How does a small protein hold on to a surface that mixes backbone hydrogen-bonding groups, greasy side chains and charges? Each asks for a different partner, and each must give up water to meet it. That was the problem posed by this site on 2-nitropropane dioxygenase from Pseudomonadota.

The target sequence was: MQNNRISQILNIKHPIVQAPMSWLTDAHLVASVANAGGLGFLAPHAGQTTNPTSNQDVLDRMRAEIRKVKALTDKPFGVPFILSYDFSLIPLMVDLLIEEQVPVVLDNGWLDEEIYAKLKQAGIKIICRLGNPNLPDALKTQKLGADIFNERNWQF

The starting design, a 73-residue minibinder, was: SPSVSLEFEVVIAEIDGRILIEFGPISPDREKLPELVKRGLFDPILEAGERAREEIRRRGLKSLVVRMRVEFN

The two are predicted to dock like this:
Amino acid sequence: MQNNRISQILNIKHPIVQAPMSWLTDAHLVASVANAGGLGFLAPHAGQTTNPTSNQDVLDRMRAEIRKVKALTDKPFGVPFILSYDFSLIPLMVDLLIEEQVPVVLDNGWLDEEIYAKLKQAGIKIICRLGNPNLPDALKTQKLGADIFNERNWQF
Amino acid sequence: SPSVSLEFEVVIAEIDGRILIEFGPISPDREKLPELVKRGLFDPILEAGERAREEIRRRGLKSLVVRMRVEFN
């Protein structure tokens, strides 16, 4: 498993990813997975028991959870940039991930050229997941420069 | 001492001839996951990944989903 190219791309010991599960995958779990040599993903509503009260609250809560992960591990971890059905948050979330120097991000098929360019310029690894890919979308993912393309659709 | 059991789903995908193993808990005892990871939860997950690689290759699949139950004492 250590010679697996996916592990090398993500700078992790084992090619094991803990799937993001909304509300359930918090900083403690993500850090435990990271410290064991896998890649943990924070999820929408990570570490929360109440609904957010605003878009700013969504961003503030995710920033705080990212900082909790960084306090618990120096290993890589991942964060999705789609956190809600309000897609106006996406550019703000991307900026947040770059500011916090998150090492790995998840794209659930947004496939935006400007976002990919920004993330790549920041040195952030991109995992792209397409739940139902066709050939044009798969080729676009390659052109955009996703580091890993996964066809399995994770549920948030 | 009490034992802990956990059910979770493991998805094994082949990506460009390489294996990726994804897991997520499906039981209510999710709070115990960090301790179970420390106690060697990755070992049975890696074993499942190797068995699934053989099945994926043999059947020409892109991925295989396995539900697992593990028990720690």
């Amino acid at each position: 498993m250590q010679n697996n190219r996916i592990s090398q791309i993500l700078n992790i010991k084992h090619p094991i990813v803990q799937a993001p599960m909304s509300w359930l995958t918090d900083a403690h779990l993500v850090a435990s997975v990271a410290n064991a040599g896998g890649l943990g993903f924070l999820a929408p509503h990570a570490g929360q028991t109440t609904n957010p009260t605003s878009n700013q609250d969504v961003l503030d809560r995710m920033r705080a959870e990212i900082r909790k992960v960084k306090a618990l591990t120096d290993k890589p971890f991942g964060v999705p940039f789609i956190l809600s059905y309000d897609f106006s948050l996406i550019p703000l979330m991307v900026d947040l991930l770059i500011e916090e120097q998150v090492p790995v991000v998840l794209d659930n098929g947004w496939l935006d050229e400007e976002i990919y360019a920004k993330l790549k310029q920041a040195g952030i690894k991109i995992i792209c997941r397409l739940g139902n890919p066709n050939l044009p979308d798969a080729l676009k993912t390659q052109k955009l420069g996703a580091d890993i393309f996964n066809e399995r659709n994770w549920q948030f | 001492s009490p034992s802990v059991s956990l059910e979770f789903e493991v998805v094994i995908a082949e990506i460009d001839g390489r294996i990726l193993i994804e897991f997520g808990p499906i039981s209510p005892d999710r709070e115990k996951l960090p301790e179970l990871v420390k106690r060697g939860l990755f070992d049975p997950i890696l074993e499942a990944g190797e068995r699934a690689r053989e099945e994926i290759r043999r059947r020409g699949l892109k991925s295989l989903v396995v539900r697992m139950r593990v028990e720690f004492n």

Every structure and every effect on binding here was computed, and none was measured. In the starting model, the binder's second strand ran along a target strand, with two binder helices lying nearby. Each step made two swaps in the working design, the best binder up to that point, and was judged against it.

The predicted binding call for Ile19Leu + Ile45Tyr was a large loss. Ile19, on the second strand, had touched the target's Met1 and made a backbone hydrogen bond to its Asn4. Ile45, on the second helix, had rested against target Ile16. The variant could not be placed reliably, so it offered no contacts to read. Perhaps a bulky phenol fitted poorly beside Ile16, but either swap could have been responsible.

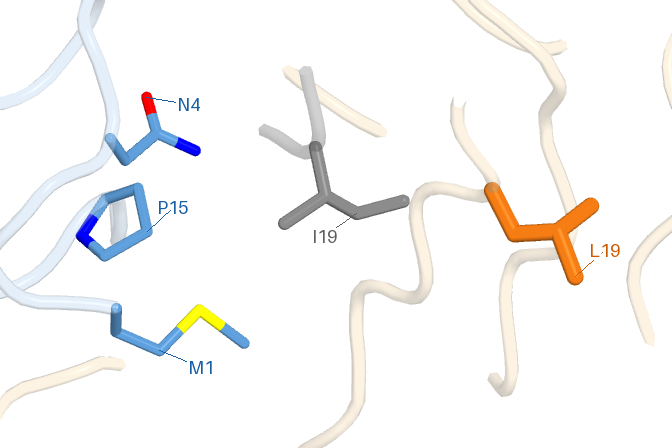
Ile19Leu is laid onto the earlier pose near target Met1, Asn4 and Pro15, with the old side chain gray, the new one orange and the target's residues blue. In every panel, a dashed line is a polar contact in that particular model; only those that persist from model to model count as bonds in the text.

Let's talk about Phe23Leu + Phe42Leu. It badly hurt predicted binding. Phe23, on the second strand, had lain across target Ile16, Val17 and Gln18 while pairing its backbone with Val17 and Ala19. Phe42, on the second helix, had met the target's His14, Ile16, Val33, Ala36 and Gly38. Again no dependable pose emerged. Leucine is greasy too, so the missing ingredient may have been the size or flatness of a ring.

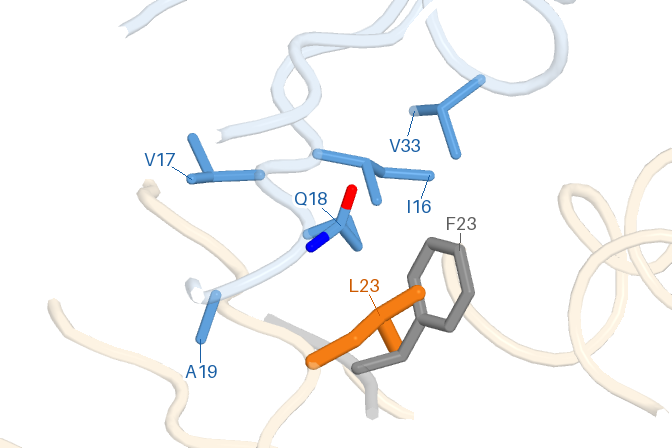
Phe23Leu is shown with target Ile16, Val17, Gln18, Ala19 and Val33.

For the Val11Lys + Arg18Asp variant, the interface was predicted to bind far better. Arg18, on the second strand, had held its positive charge close to the target's Arg5. Aspartate kept the contacts with target Asn4, Arg5 and Ile6, formed a salt bridge with Arg5 and hydrogen-bonded to its backbone. On the first strand, Lys11 reached target Trp154, where valine had found no steady partner. Binder Ile15 let go of target Asn150, as did Phe42 of target His14. Turning repulsion into attraction was an appealing explanation, though lysine may have shared the credit. This became the working design.

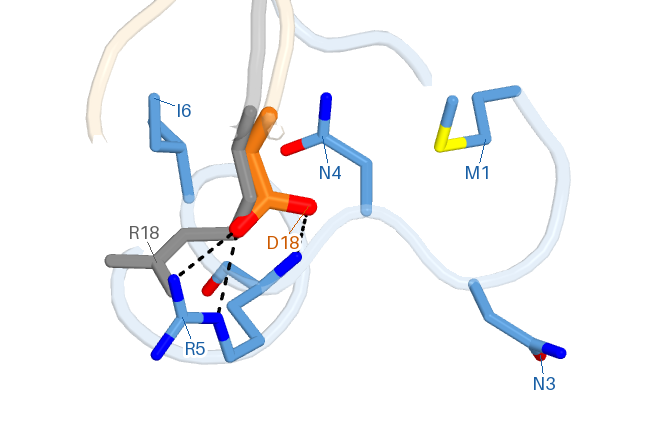
Arg18Asp is shown beside target Asn4, Arg5 and Ile6.

Carrying Ile19Val + Leu46Val, the binder formed a weaker predicted interaction than the working design. Val19 kept the backbone bond to target Asn4 and touched Met1. On the second helix, Leu46 had leaned on target His14 and Ile16, which the shorter valine only grazed. That lost reach seemed the likelier cost.

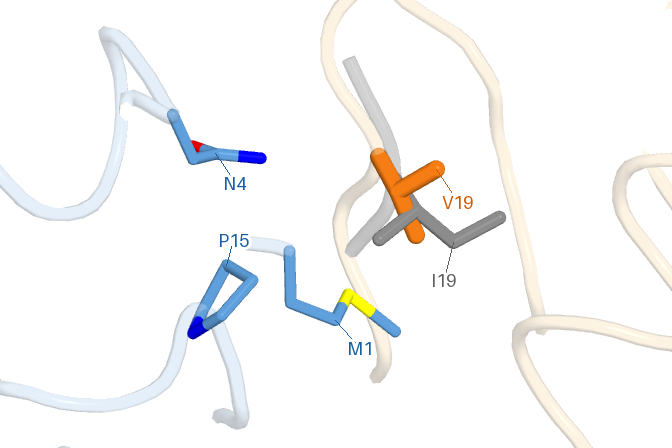
Ile19Val is shown with target Met1, Asn4 and Pro15.

The computed call for Asp18Asn + Phe42Arg was a large loss. Asparagine preserved the hydrogen bond to the backbone of target Arg5 but, being neutral, gave up the salt bridge. Arg42 merely brushed target Ala36, whereas phenylalanine had also covered Ile16, Val33 and Gly38. A charged group is a poor match for such a nonpolar patch, so both swaps plausibly contributed.

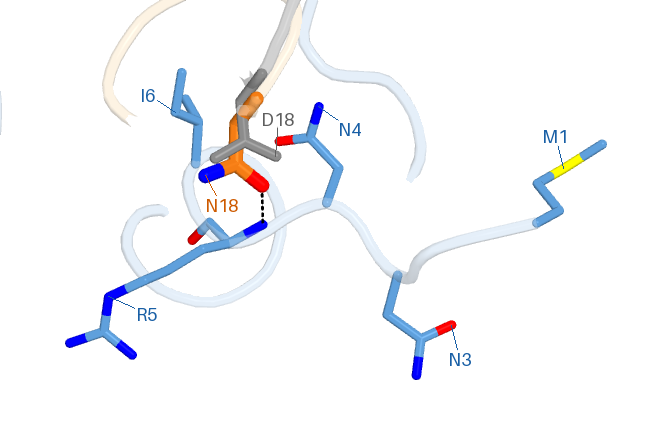
Asp18Asn is shown with target Asn4, Arg5 and Ile6.

Now consider Leu33Ile + Leu46Tyr. It hurt predicted binding. On the first helix, Ile33 met target Leu29 just as leucine had. Tyr46, however, left target His14 and Ile16 for Met1. Elsewhere, binder Pro34 gained target Ser32, and binder Val37 lost target Val33. A smaller and a larger residue at position 46 had now both loosened the contact with Ile16, suggesting that leucine's shape suited it.

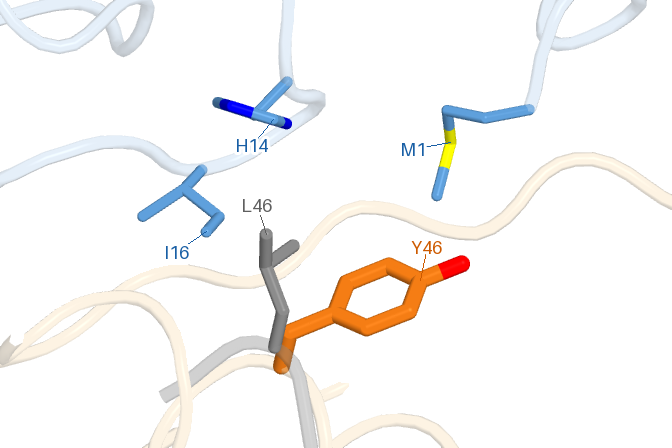
Leu46Tyr is shown with target Met1, His14 and Ile16.

For Glu22His + Arg30Trp, the modelled interface bound about the same. In the working design's model, Glu22 on the second strand touched only target Phe156; histidine added Val17 and Trp154. On the first helix, Arg30 had touched target Leu24; tryptophan added Met21, Thr25 and Leu29. Other binder residues gained contacts with target Asn153 and Trp154. All this extra contact brought no clear benefit, for reasons the structure left unexplained, and neither swap was kept.

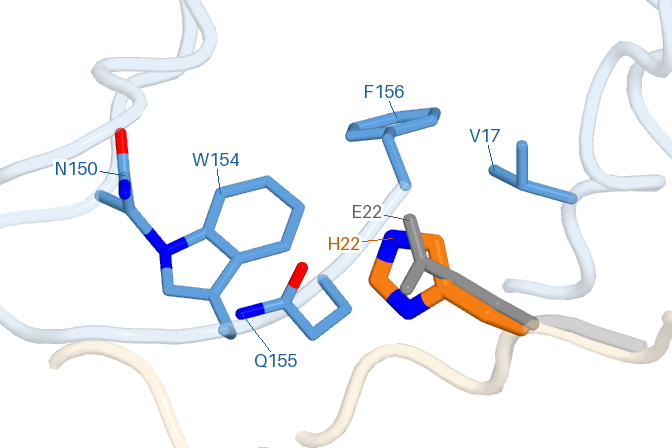
Glu22His is shown with target Val17, Asn150, Trp154 and Phe156.

With Ile21Val + Lys38His, the binder's expected interaction was weaker than the working design's. On the second strand, Val21 kept its backbone pairing with target Pro15 and Val17, still touched Ile16 and added Met1. On the first helix, Lys38 had only skimmed target His28 and Ser32, and histidine made no lasting contact. Valine may have filled the space less snugly, but the contacts did not really explain the decline.

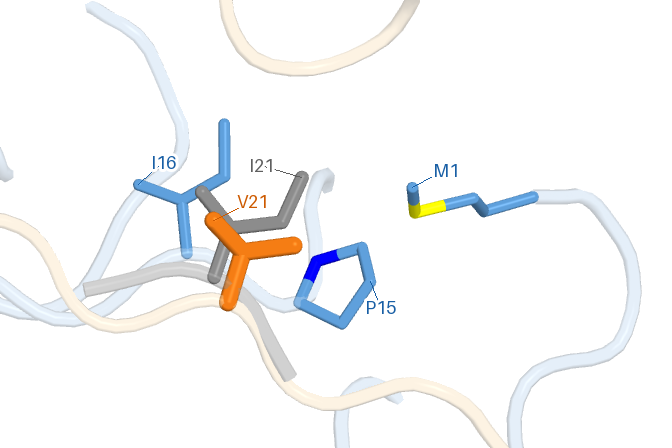
Ile21Val is shown with target Met1, Pro15 and Ile16.

The binding prediction for Lys11Pro + Ile45Gln was a large loss. Lys11 had lain against target Trp154 and Ile45 against target Ile16, and the variant had no trustworthy placement. Proline lacks the backbone NH that strands use for pairing, while glutamine would bring a polar amide to a greasy contact. Either could have done the damage.

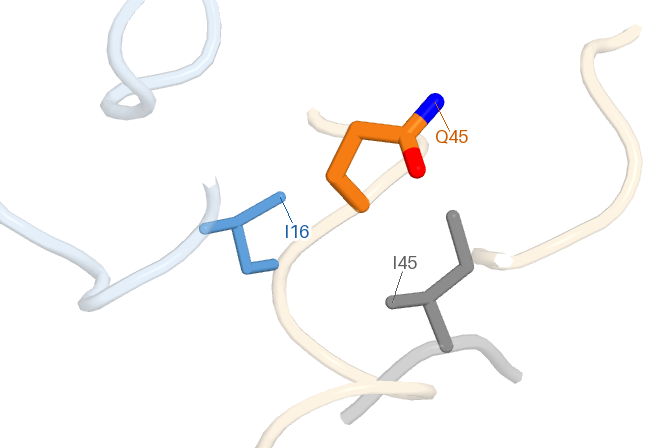
Ile45Gln is laid onto the earlier pose beside target Ile16.

Let's turn to Phe8Leu + Ala13Ser. It helped predicted binding. Both positions lay on the first strand, and neither had held a steady target contact. Leu8 still had none, and Ser13 only just reached target Asn150. Elsewhere, binder Glu22 gained a hydrogen bond to Asn150, and binder Ile26 met target Phe156. The swapped residues' own contacts explained little, so the effect may have been indirect, through how the strands settled. Both swaps entered the working design.

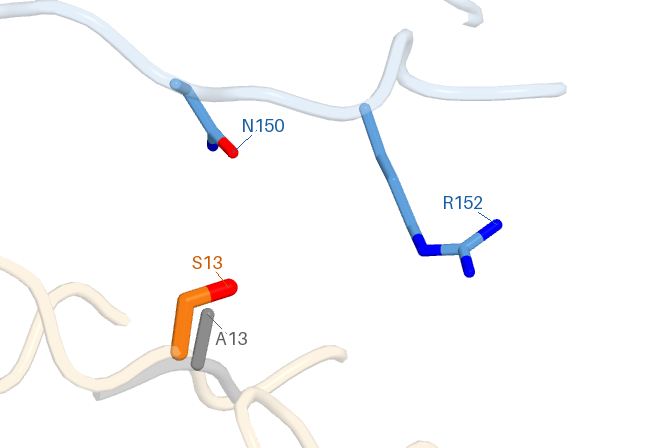
Ala13Ser is shown with target Asn150 and Arg152.

For the Glu9Arg + Phe23Arg variant, the interface was computed to bind far worse. Glu9, on the first strand, had touched target Phe156, and Phe23 had covered target Ile16, Val17 and Gln18. The model found no convincing arrangement afterward. Burying a charge in place of that ring was probably costly, although the charge reversal at position 9 could not be excluded.

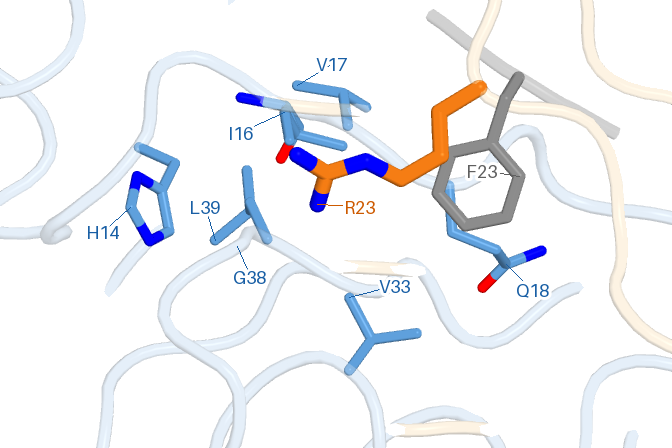
Phe23Arg is laid onto the earlier pose among target Ile16, Val17, Gln18 and Val33.

Carrying Asp18Asn + Phe42Ile, the binder made a weaker predicted interaction than the working design. Asn18 again lost the salt bridge to target Arg5, and also its contact with Asn4. Ile42 held target Ile16 and Ala36 and picked up His14, but missed Val33 and Gly38. The setback was milder than when Asn18 came with Arg42, suggesting that position 42 tolerated a hydrocarbon better than a charge, though the working design had changed in between.

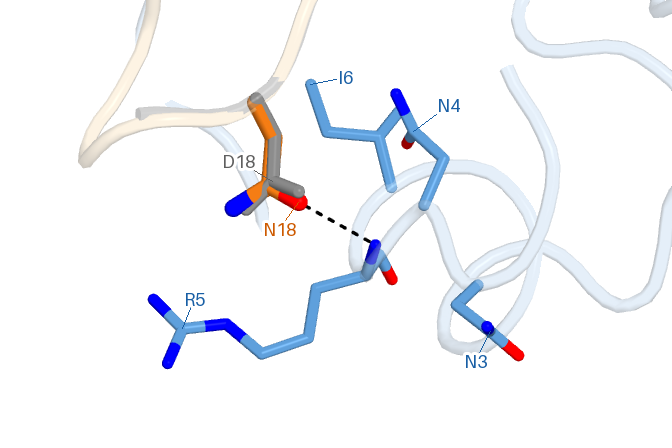
Asp18Asn is shown beside target Asn3, Asn4, Arg5 and Ile6.

The predicted call for Ile26Leu + Pro34Ile was a gain. In a binder loop, Ile26 had rested on target Phe156, while leucine only glanced off Gln155. On the first helix, Pro34 had touched target Leu29, and isoleucine reached His28 as well. Binder Arg30 gained hydrogen bonds to the backbone of target Trp23 and Leu24, and binder Glu9 bonded to target Gln155. Replacing proline may have seated the helix better while adding nonpolar surface, but it was not tested alone. Both swaps were carried forward.

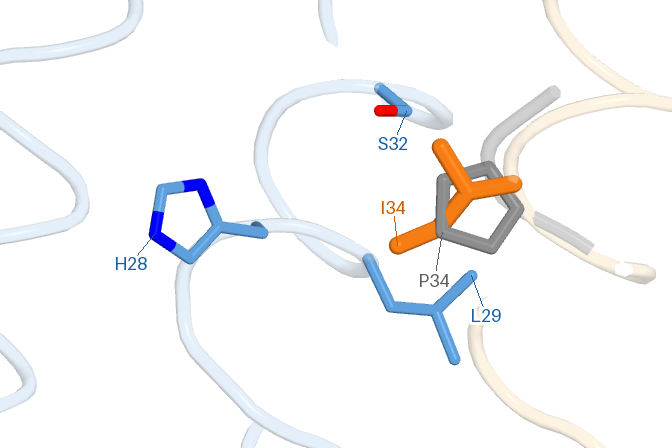
Pro34Ile is shown with target His28, Leu29 and Ser32.

Let's look at Glu22Lys + Phe23Met. It hurt modelled binding. Glu22 by now had a salt bridge to target Arg129 and a hydrogen bond to Asn150. Lysine lost both, kept target Trp154, and reached Ala19 and the Gln155 backbone. Met23 preserved the strand pairing and the contact with target Gln18, but no longer covered Ile16 and Val17. Binder Glu9 also lost target Trp154 and Gln155. Since histidine had been tolerated at position 22, the missing ring or the new positive charge seemed a likelier cause than loss of the acid alone.

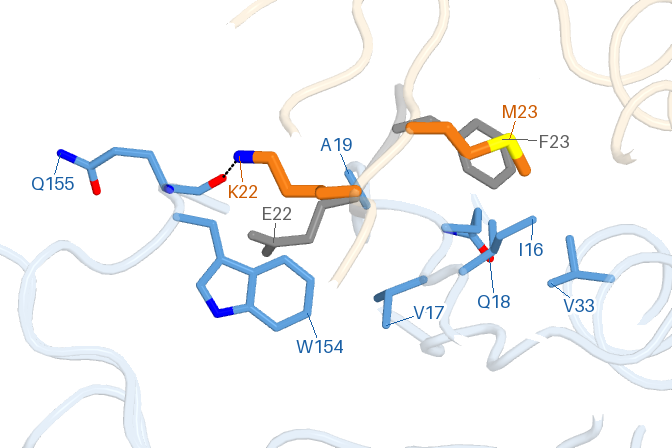
Glu22Lys + Phe23Met is shown with target Ile16, Val17, Gln18, Ala19, Trp154 and Gln155.

For Leu26Phe + Arg30Met, the interface was expected to bind worse. Phe26 found no stable partner. Met30 stayed against target Leu24 but could not reproduce arginine's salt bridge to Asp26 or its hydrogen bonds to the target backbone. Binder Glu9 again lost target Trp154 and Gln155. Methionine may have surrendered the polar bonds without supplying the broad contact that tryptophan had offered earlier.

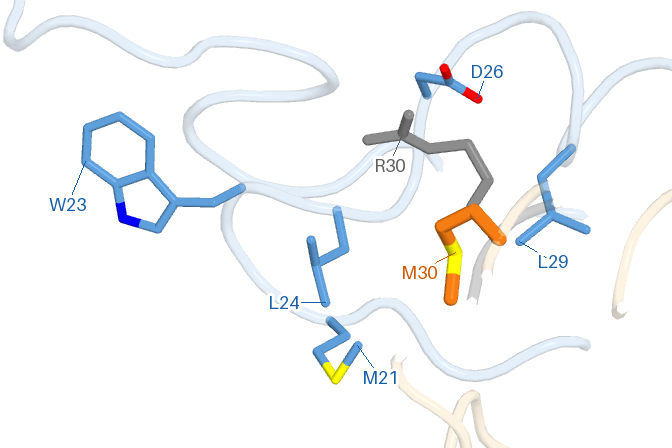
Arg30Met is shown with target Trp23, Leu24 and Asp26.

Carrying Ile15Tyr + Glu50Phe, the binder roughly matched the working design in predicted binding. On the first strand, Tyr15 kept isoleucine's contact with target Ile6, added Phe149, and hydrogen-bonded to the Phe149 backbone and to Asn150. On the second helix, Phe50 lost glutamate's faint touch on target Met1. Binder Asp18 and Leu20 lost target Ile6 and Asn150, respectively, so gains and losses may have cancelled. Neither swap was kept.

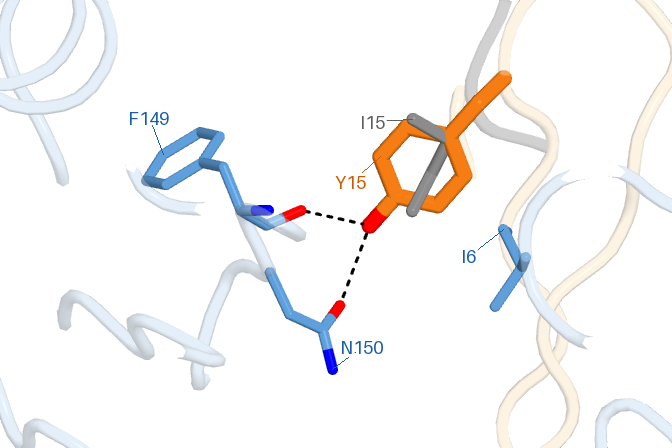
Ile15Tyr is shown with target Ile6, Phe149 and Asn150.

The best of the series carried Phe8Leu + Val11Lys + Ala13Ser + Arg18Asp + Ile26Leu + Pro34Ile. Its interface was modelled with confidence, and it was predicted to bind far better than the start.

Its sequence was: SPSVSLELEVKISEIDGDILIEFGPLSPDREKLIELVKRGLFDPILEAGERAREEIRRRGLKSLVVRMRVEFN

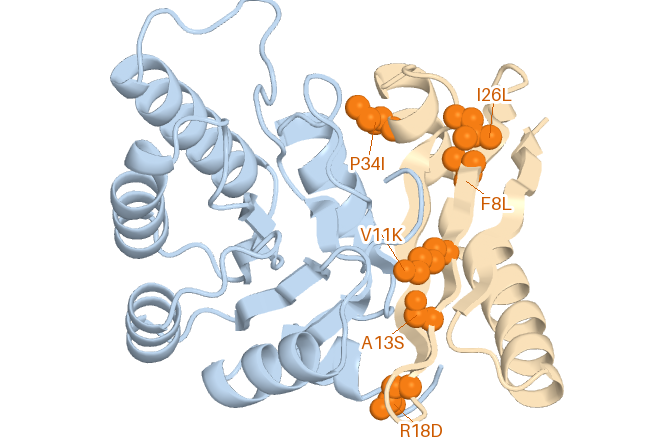
The whole final complex is shown with the target pale blue, the binder pale orange and the side chains that differ from the start as orange spheres.

So what did this target want? With every swap made in a pair, the lessons for single positions remained inferences. The predictions favored a binder strand paired through positions 21 and 23 with the target's Pro15, Val17 and Ala19. Around target Ile16 they favored a close-fitting nonpolar cluster: phenylalanine at binder positions 23 and 42, isoleucine at 21 and 45, and leucine at 46.

At the edges, they favored an acid at binder position 18 facing target Arg5, lysine at 11 along target Trp154, and isoleucine at 34 against target His28 and Leu29. Binder Glu22 and Arg30 complemented target Arg129 and Asp26, although histidine and tryptophan together did about as well. The predictions argued against a like charge beside target Arg5, proline in the first strand, and smaller, polar or charged replacements in the nonpolar cluster.